Side-chain edits in a nanobody against a plasmid maintenance system antidote protein

A cysteine on one helix of the target, a plasmid maintenance system antidote protein, lay at the edge of a patch of aromatic rings, with glutamates close by. A nanobody (VHH) was modelled against this site and edited stepwise, each variant being compared with the best design so far, termed the parent. All structures and binding effects described here were computed, and none was measured in a laboratory.

Target sequence: MYVKIGDEIAFHPGECLEEFVESCRMTPYQLASKIGMDVDYVQGLIDGSQSVTKEFAKTMADHYGFADDGQFWLNLQETFDKKVGDRDV

Starting nanobody: DVQLVESGGGLVQAGGSLRVSCAASGRTSILNGMGWFRQAPGKEREFVAAINLRGGSTYYADSVKGRFTISRDSAKNTVYLQMNSLKPEDTAVYYCAAGFRRSALGIRNELFMAYWGQGTQVTVSS

Computed backbone of the complex, before any changes:
């Protein structure tokens, strides 16, 4: 999911997560099962209705080797939130 | 897990050439892009070059076009940055980065780089 803000685009972290599961040849359901997290939460991340949490980021790091407890995912969320927040101001 | 290891940095005279390498190991089958970013002292890290690992498309920052060439070894998970006509302004730590995003935006943007090397110093003397 992405949001247009003038000439810029804000990408929800879920778009990146969707590409990740596709690269691993998994479904969102299979990812949720493998990492032990709620399937509705993982699907919500991909749909853009849920936000990245520290729990998700850490769990992804533990399973897939993202450095710094998965800070990559938290950075994506922070960047999205800032862009959307600027729009609402 | 994915690990990236840079090599080939060093000191070179202005106008000279240098080649840096980045070897990827581990769960590399998920990678769709690899590239180089650089950070000079007191500056923000900036994009240099990237390659799409699936289709082979290459991308360059305007400041290095025509001087730098990114390539890959199709038999290995290794990318190379050939740097010709080096200038003192090219002095920086060069970081290898990799991600799983396939689009040009995803390959060129630091935000979408999920894996990083430790960096290799390139110094260009005048």
């Amino acid at each position: 999911m992405y949001v247009k803000i003038g000439d810029e685009i804000a990408f929800h972290p879920g778009e990146c997560l969707e590409e990740f599961v596709e690269s691993c040849r998994m479904t969102p359901y299979q990812l949720a099962s493998k990492i032990g997290m709620d399937v509705d939460y993982v699907q919500g991340l991909i749909d853009g209705s849920q936000s990245v949490t520290k729990e998700f980021a850490k769990t992804m790091a533990d399973h897939y080797g993202f450095a710094d407890d998965g800070q990559f995912w938290l950075n994506l969320q922070e960047t999205f939130d800032k862009k959307v927040g600027d729009r609402d101001v | 897990d994915v690990q990236l290891v840079e090599s080939g940095g060093g000191l070179v005279q202005a106008g000279g050439s240098l080649r840096v390498s980045c070897a990827a190991s581990g769960r590399t089958s998920i990678l769709n892009g690899m590239g180089w970013f650089r950070q000079a002292p007191g500056k923000e890290r900036e994009f240099v070059a990237a390659i799409n690992l699936r289709g082979g498309s290459t991308y360059y920052a305007d400041s290095v076009k025509g001087r730098f060439t990114i390539s890959r070894d199709s038999a290995k998970n290794t990318v190379y940055l050939q740097m010709n006509s080096l200038k003192p302004e090219d002095t920086a730590v060069y970081y290898c980065a990799a991600g799983f995003r396939r689009s040009a935006l995803g390959i060129r943007n630091e935000l979408f780089m999920a894996y990083w090397g430790q960096g290799t110093q390139v110094t260009v003397s005048s």

Residues are numbered sequentially along each chain, not by an antibody scheme. At the start, the binder's third hypervariable loop (CDR3) made most of the contacts, covering the target's Cys16 and nearby rings and pairing arginines with the glutamates. Every edited position below belongs to the binder, and every contact partner to the target.

(1) Asparagine 32 was changed to leucine and phenylalanine 112 to leucine. Asn32, in CDR1, had hydrogen-bonded to target Ser23, while Phe112, in CDR3, had rested against Phe11 and Leu76. The variant was expected to bind far more weakly than the parent. No reliable pose emerged. Leucine can neither form that side-chain bond nor offer a flat ring, and either loss could have mattered.

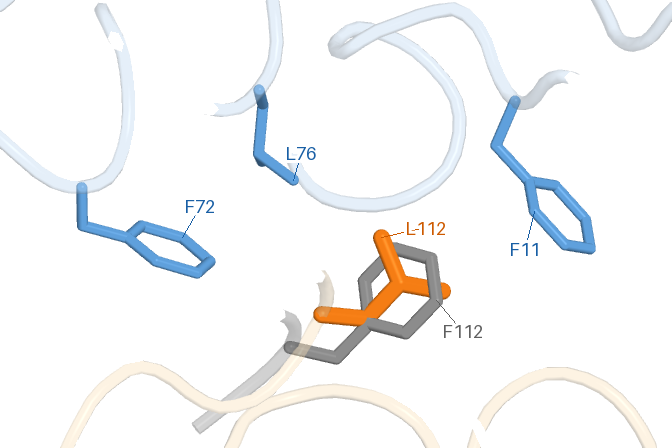
Phenylalanine 112 to leucine near target Phe11, Phe72 and Leu76, with the old side chain gray, the new one orange and target residues blue. The close-ups each come from a single predicted structure, whose polar contacts are dashed; only those that persist from model to model count as bonds in the text.

(2) The edits were phenylalanine 100 to tyrosine, phenylalanine 112 to methionine and methionine 113 to phenylalanine. Phe100 had nestled among target Cys16, Glu19, Phe20, Phe66, Phe72 and Trp73; Phe112 had met Phe11 and Leu76; Met113 had grazed Phe72. The complex was predicted to be much looser than the parent's, and its geometry was uncertain. A hydroxyl may have been unwelcome in the largely nonpolar pocket, although the edits could not be separated.

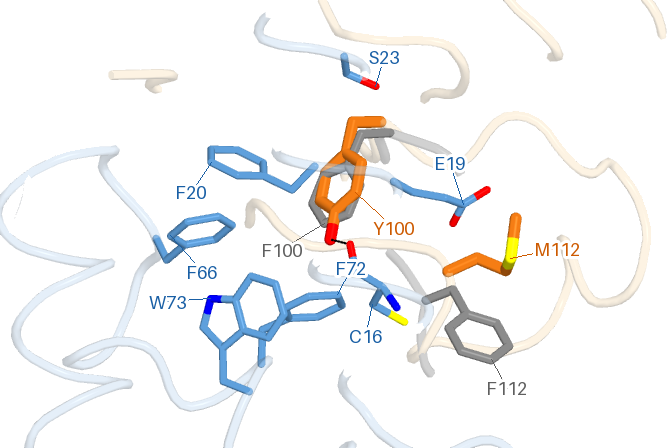
Phenylalanine 100 to tyrosine and phenylalanine 112 to methionine, with target residues including Cys16, Phe20, Phe66 and Phe72.

(3) Phenylalanine 100, the occupant of that aromatic pocket, was changed to arginine alone. With this edit in place, the modelled binder fell far short of the parent and could not be placed with confidence. Burying a charge among the target's rings probably cost more than nearby Glu19 could repay.

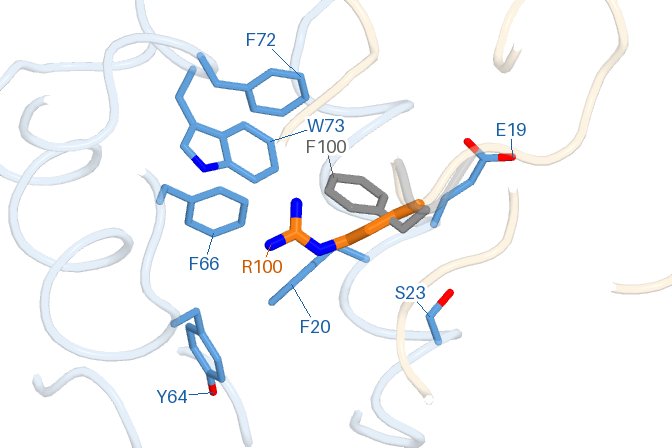
Phenylalanine 100 to arginine, laid onto the parent's pose, among target Glu19, Phe20, Phe66, Phe72 and Trp73.

(4) Arginine 101, which had lain along target Cys16 and Glu19 and formed salt bridges with Glu15 and Glu19, was changed to leucine. Much weaker binding than the parent's was predicted. Leucine still touched Cys16 and Glu19, and binder Arg102 gained a bridge to Glu19, but binder Ile30 left Phe20. A short, branched side chain perhaps offered too little packing to compensate for the lost salt bridges.

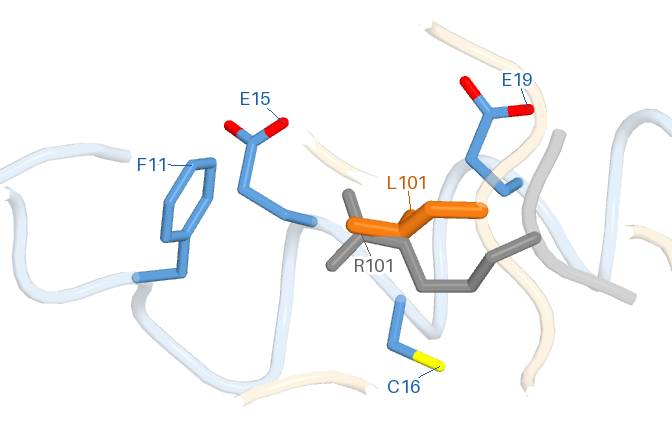
Arginine 101 to leucine beside target Phe11, Glu15, Cys16 and Glu19.

(5) The edits were glycine 106 to alanine, leucine 111 to glutamine and phenylalanine 112 to tyrosine. Gly106 had lacked a steady partner, Leu111 had touched target Asn75, Leu76 and Thr79, and Phe112 had touched Phe11 and Leu76. The computed interface bound better, and this variant became the parent. Gln111 kept Leu76 and Thr79 and hydrogen-bonded to the latter, Tyr112 kept Leu76, and Ala106 made no steady contact. Binder Ala114 gained a backbone bond to Ala67, and Arg102 bridged to Glu19. New polar contacts or a stiffer loop may have helped, but no single edit could be credited.

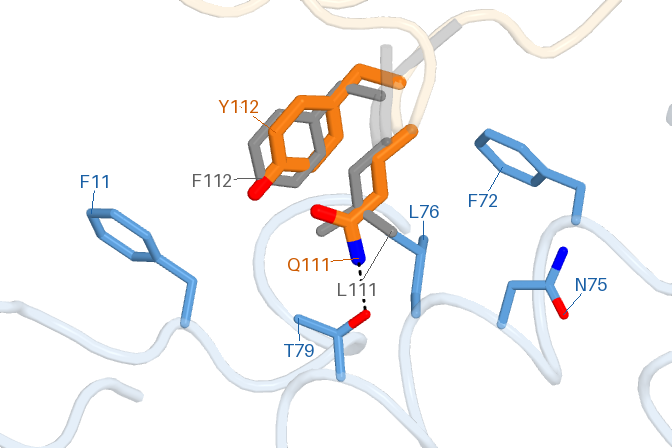
Leucine 111 to glutamine and phenylalanine 112 to tyrosine near target Phe11, Asn75, Leu76 and Thr79.

(6) Alanine 114 was changed to proline. It had sat against target Phe66 and Phe72 and shared a backbone hydrogen bond with Ala67. Recognition of the target was predicted to deteriorate sharply. Proline retained both ring contacts, but the backbone bond disappeared. Proline has no amide hydrogen and restricts the chain, either of which could have disturbed this end of the loop.

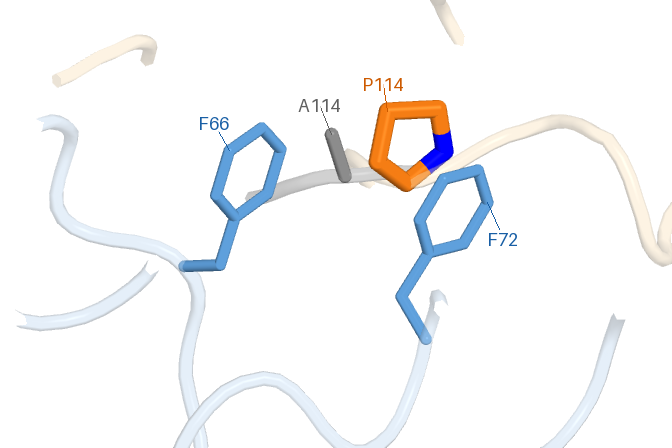
Alanine 114 to proline beside target Phe66 and Phe72.

(7) Arginine 102 was changed to valine and glutamine 111 to methionine. Arg102 had formed salt bridges with target Glu19 and Glu22; Gln111 had touched Leu76 and hydrogen-bonded to Thr79. The variant was expected to bind much less tightly than the parent. Valine only brushed Glu19, while methionine met Leu76 and Thr79 without the bond. Removing the positive charge opposite the glutamates seemed the likelier cause, though it was not tested alone.

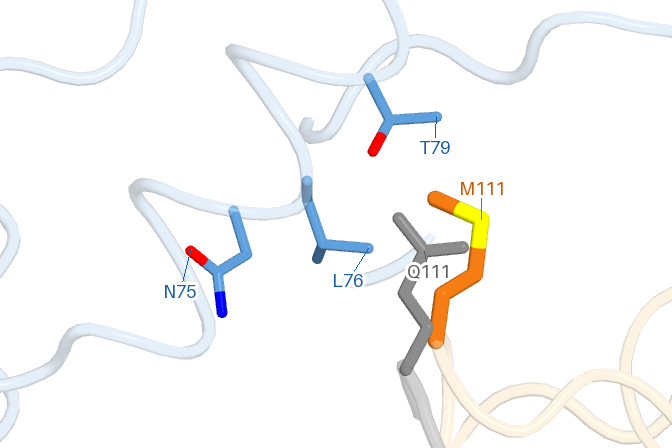
Glutamine 111 to methionine against target Asn75, Leu76 and Thr79.

(8) Tyrosine 115 was changed to leucine. It had lain over target Gly65 and Phe66 and hydrogen-bonded to the backbone of Tyr64. The complex was likely to be far looser than the parent's, and the prediction gave no dependable pose. Leucine presumably lacked the reach and flat face needed to cover this target loop.

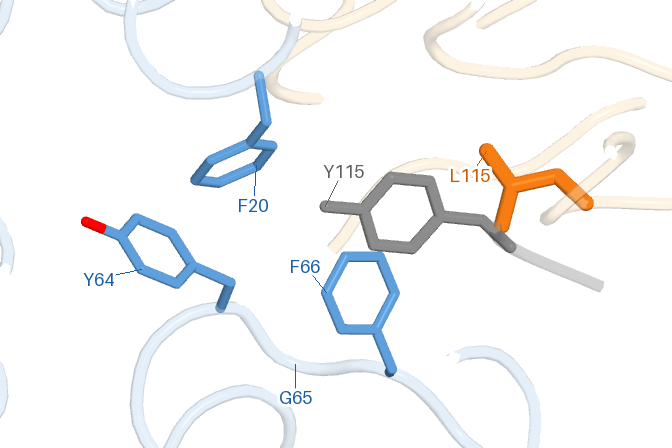
Tyrosine 115 to leucine near target Phe20, Tyr64, Gly65 and Phe66.

(9) The edits were phenylalanine 100 to proline, arginine 101 to alanine and tyrosine 115 to histidine. These residues had respectively filled the target's aromatic pocket, bridged to Glu19 and covered Gly65 and Phe66. So edited, the modelled binder badly underperformed the parent, with no trustworthy placement. Shrinking these side chains together probably removed too much of the contact surface.

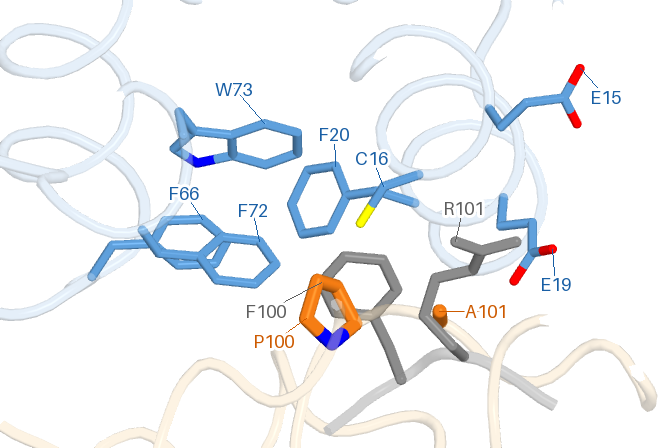
Phenylalanine 100 to proline and arginine 101 to alanine, with target residues including Glu15, Cys16, Glu19, Phe20 and Phe66.

(10) Arginine 102, paired with target Glu19 and Glu22, was changed to histidine, and glutamine 111, against Leu76 and Thr79, to arginine. The prediction was for far weaker binding than the parent's. His102 scarcely reached Glu19, and Arg111 retained only Thr79, without a hydrogen bond. Histidine, shorter and mostly neutral, was probably a poor partner for the glutamates, though Arg111 may also have contributed.

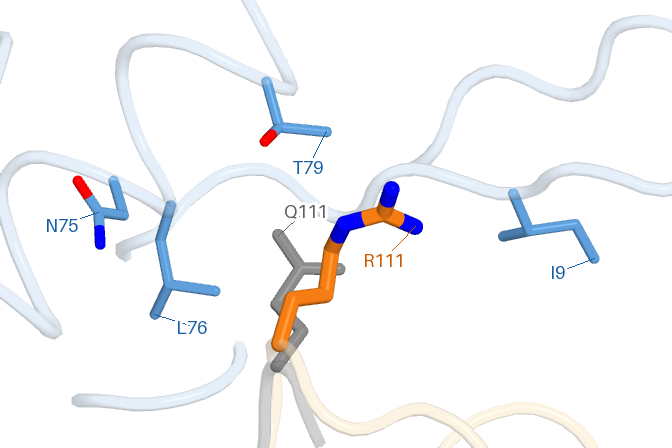
Glutamine 111 to arginine near target Ile9, Asn75, Leu76 and Thr79.

(11) Arginine 101 was changed to lysine and tyrosine 115 to valine. Arg101 had touched target Cys16 and bridged to Glu19; Tyr115 had contacted Tyr64, Gly65 and Phe66. The computed interface bound much worse than the parent's. Lysine bridged to Glu15 and Glu19 and touched Phe11 and Cys16, whereas valine had no lasting partner. This pointed to the missing tyrosine as the more probable cause.

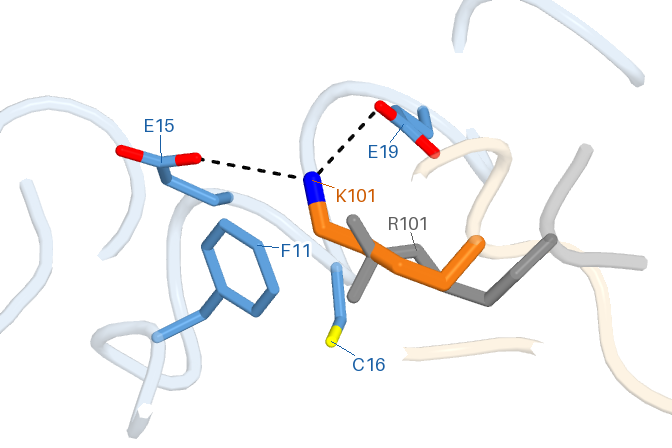
Arginine 101 to lysine beside target Phe11, Glu15, Cys16 and Glu19.

(12) Arginine 101 was changed to methionine and glutamine 111 to valine. Arg101 had engaged target Cys16 and Glu19, and Gln111 had engaged Leu76 and Thr79. Recognition was predicted to improve, and both edits were carried into the new parent. Met101 spread across Phe11, Glu15, Cys16 and Glu19, and Val111 touched Thr79. Binder Tyr112 gained a hydrogen bond to the Phe11 backbone, while Ala114 and Tyr115 lost their bonds to the target backbone. Methionine, longer and more flexible than leucine, may have replaced the salt bridge with broader packing, although its share of the gain was unknown.

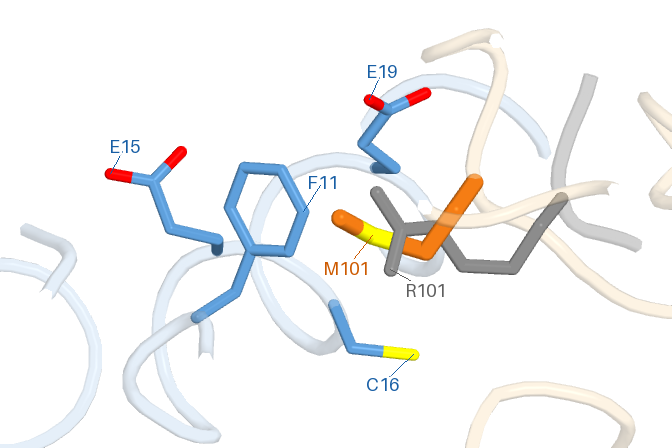
Arginine 101 to methionine beside target Phe11, Glu15, Cys16 and Glu19.

(13) Phenylalanine 100, now against target Cys16, Phe20 and Phe66, was changed to serine. The variant was expected to bind more weakly than the parent. Serine touched only Glu19 and Phe20, and binder Arg102 lost its bridge to Glu22. The small side chain probably left the pocket underfilled.

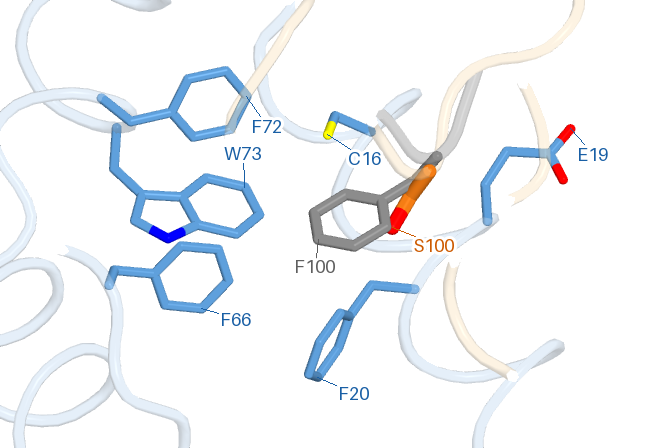
Phenylalanine 100 to serine among target Cys16, Glu19, Phe20, Phe66, Phe72 and Trp73.

(14) Valine 111 was changed to alanine and tyrosine 112 to phenylalanine. Val111 had touched target Thr79; Tyr112 had rested on Phe11 and Leu76 and hydrogen-bonded to the Phe11 backbone. The complex was predicted to be much looser than the parent's. Alanine merely skimmed Phe72 and Leu76, and phenylalanine kept the ring contacts without the bond. Both the lost bulk and the lost hydroxyl were plausible causes.

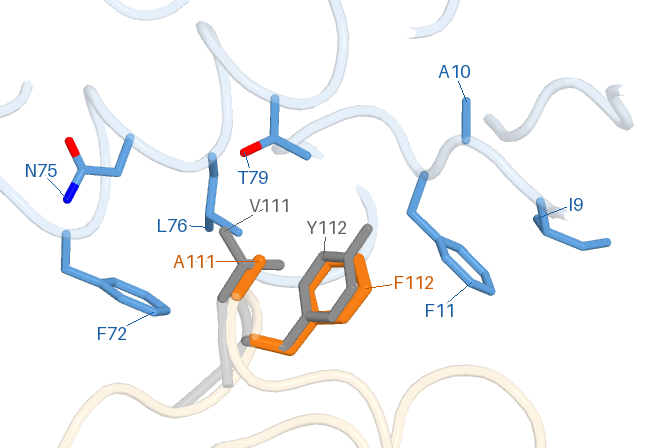
Valine 111 to alanine and tyrosine 112 to phenylalanine near target Phe11, Leu76 and Thr79.

(15) Serine 103, which had grazed target Phe11, was changed to lysine, and tyrosine 112, against Phe11 and Leu76, to glycine. With these edits, the modelled binder trailed the parent by a wide margin. Lys103 formed a salt bridge with Glu15, but Gly112 came only into faint contact with Phe72. The new ion pair apparently could not make up for the missing ring and its hydrogen bond.

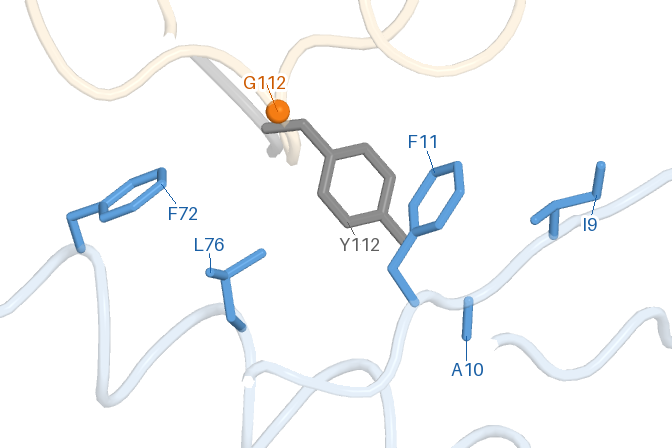
Tyrosine 112 to glycine near target Ile9, Ala10, Phe11, Phe72 and Leu76.

(16) Alanine 104, which had no steady partner, was changed to proline, and tyrosine 112, bonded to the target's Phe11 backbone, to phenylalanine. Far weaker binding than the parent's was predicted. Pro104 stayed clear of the target, and Phe112 touched Phe11 and Leu76 without the bond. Together with variant 14, this suggested that the hydroxyl mattered, although proline could also have strained the loop.

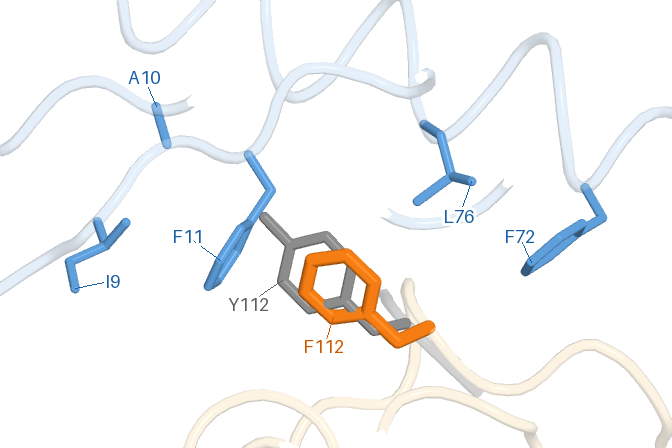
Tyrosine 112 to phenylalanine near target Ile9, Ala10, Phe11, Phe72 and Leu76.

(17) Tyrosine 115, by now resting only on target Phe66, was changed to arginine. The computed interface bound far worse than the parent's. Arginine hydrogen-bonded to the Gly65 backbone but gave up Phe66. Ring packing here thus seemed to be worth more than a backbone hydrogen bond.

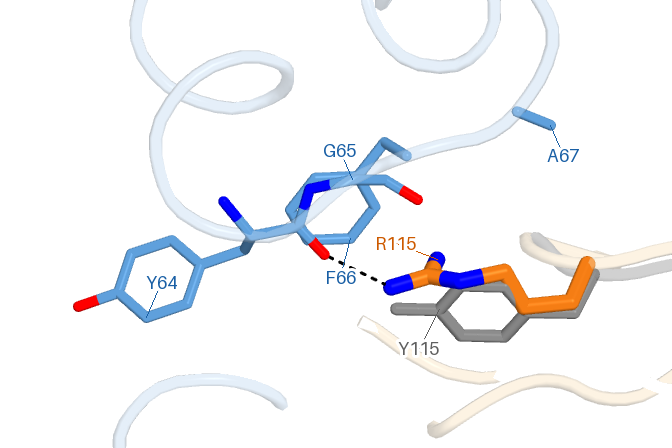
Tyrosine 115 to arginine beside target Tyr64, Gly65, Phe66 and Ala67.

(18) The edits were arginine 102 to tyrosine, tyrosine 112 to serine and tyrosine 115 to aspartate. Arg102 had bridged to target Glu19 and Glu22, Tyr112 had met Phe11 and Leu76, and Tyr115 had met Phe66. Recognition was predicted to deteriorate greatly, and no credible pose was obtained. The simultaneous loss of a charge and both rings probably left the loop poorly anchored.

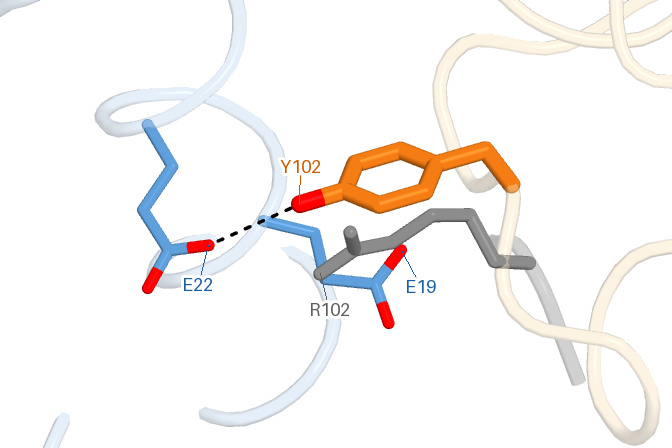
Arginine 102 to tyrosine opposite target Glu19 and Glu22.

(19) Isoleucine 107, which had made no steady target contact, was changed to leucine. The variant was expected to bind more tightly than the parent, and the edit was retained. Leucine likewise stayed off the target, although binder Phe100 regained Glu19 and Val111 reached Asn75. Direct contacts did not explain the gain; a subtle change in loop shape was one possibility.

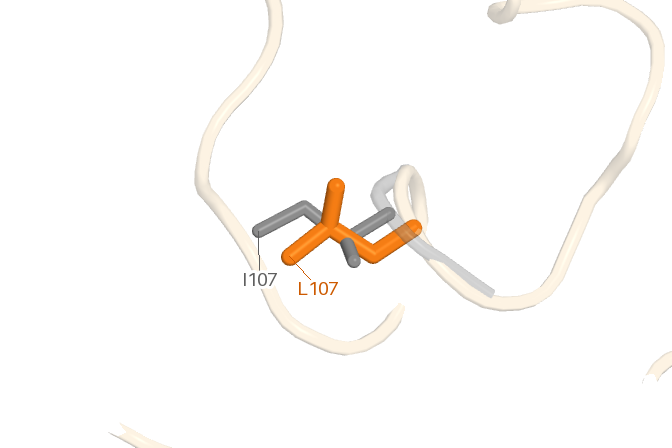
Isoleucine 107 to leucine, with no target residue near enough to be drawn.

Variant 19 was the best design overall, with a confidently modelled interface and predicted binding far stronger than at the start. Its net edits were arginine 101 to methionine, glycine 106 to alanine, isoleucine 107 to leucine, leucine 111 to valine and phenylalanine 112 to tyrosine.

Final nanobody: DVQLVESGGGLVQAGGSLRVSCAASGRTSILNGMGWFRQAPGKEREFVAAINLRGGSTYYADSVKGRFTISRDSAKNTVYLQMNSLKPEDTAVYYCAAGFMRSALALRNEVYMAYWGQGTQVTVSS

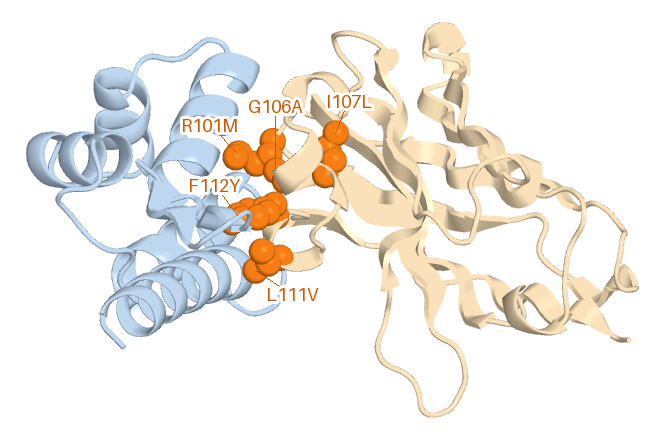
The whole final complex, with the target pale blue, the binder pale orange and side chains that differ from the start as orange spheres.

The predictions favored a binder whose CDR3 placed phenylalanine at 100 in the pocket formed by target Cys16, Phe20, Phe66 and Phe72, and arginine at 102 opposite Glu19. They also favored a long, flexible side chain such as methionine at 101 across Phe11, Glu15 and Cys16, valine at 111 against Asn75 and Thr79, and tyrosine at 112, its ring on Phe11 and Leu76 and its hydroxyl available to the Phe11 backbone. The preferences at 101, 102, 111 and 112 rested largely on combined edits. Alanine at 114 and tyrosine at 115 were best kept, although Tyr115 had no steady contact in the final model.

The predictions argued against a charged or small residue at 100, leucine at 101, proline at 114 and leucine or arginine at 115. Less directly, they argued against removing the charge at 102 or the ring at 112. In these models, an added salt bridge or hydrogen bond did not repay the loss of an aromatic side chain.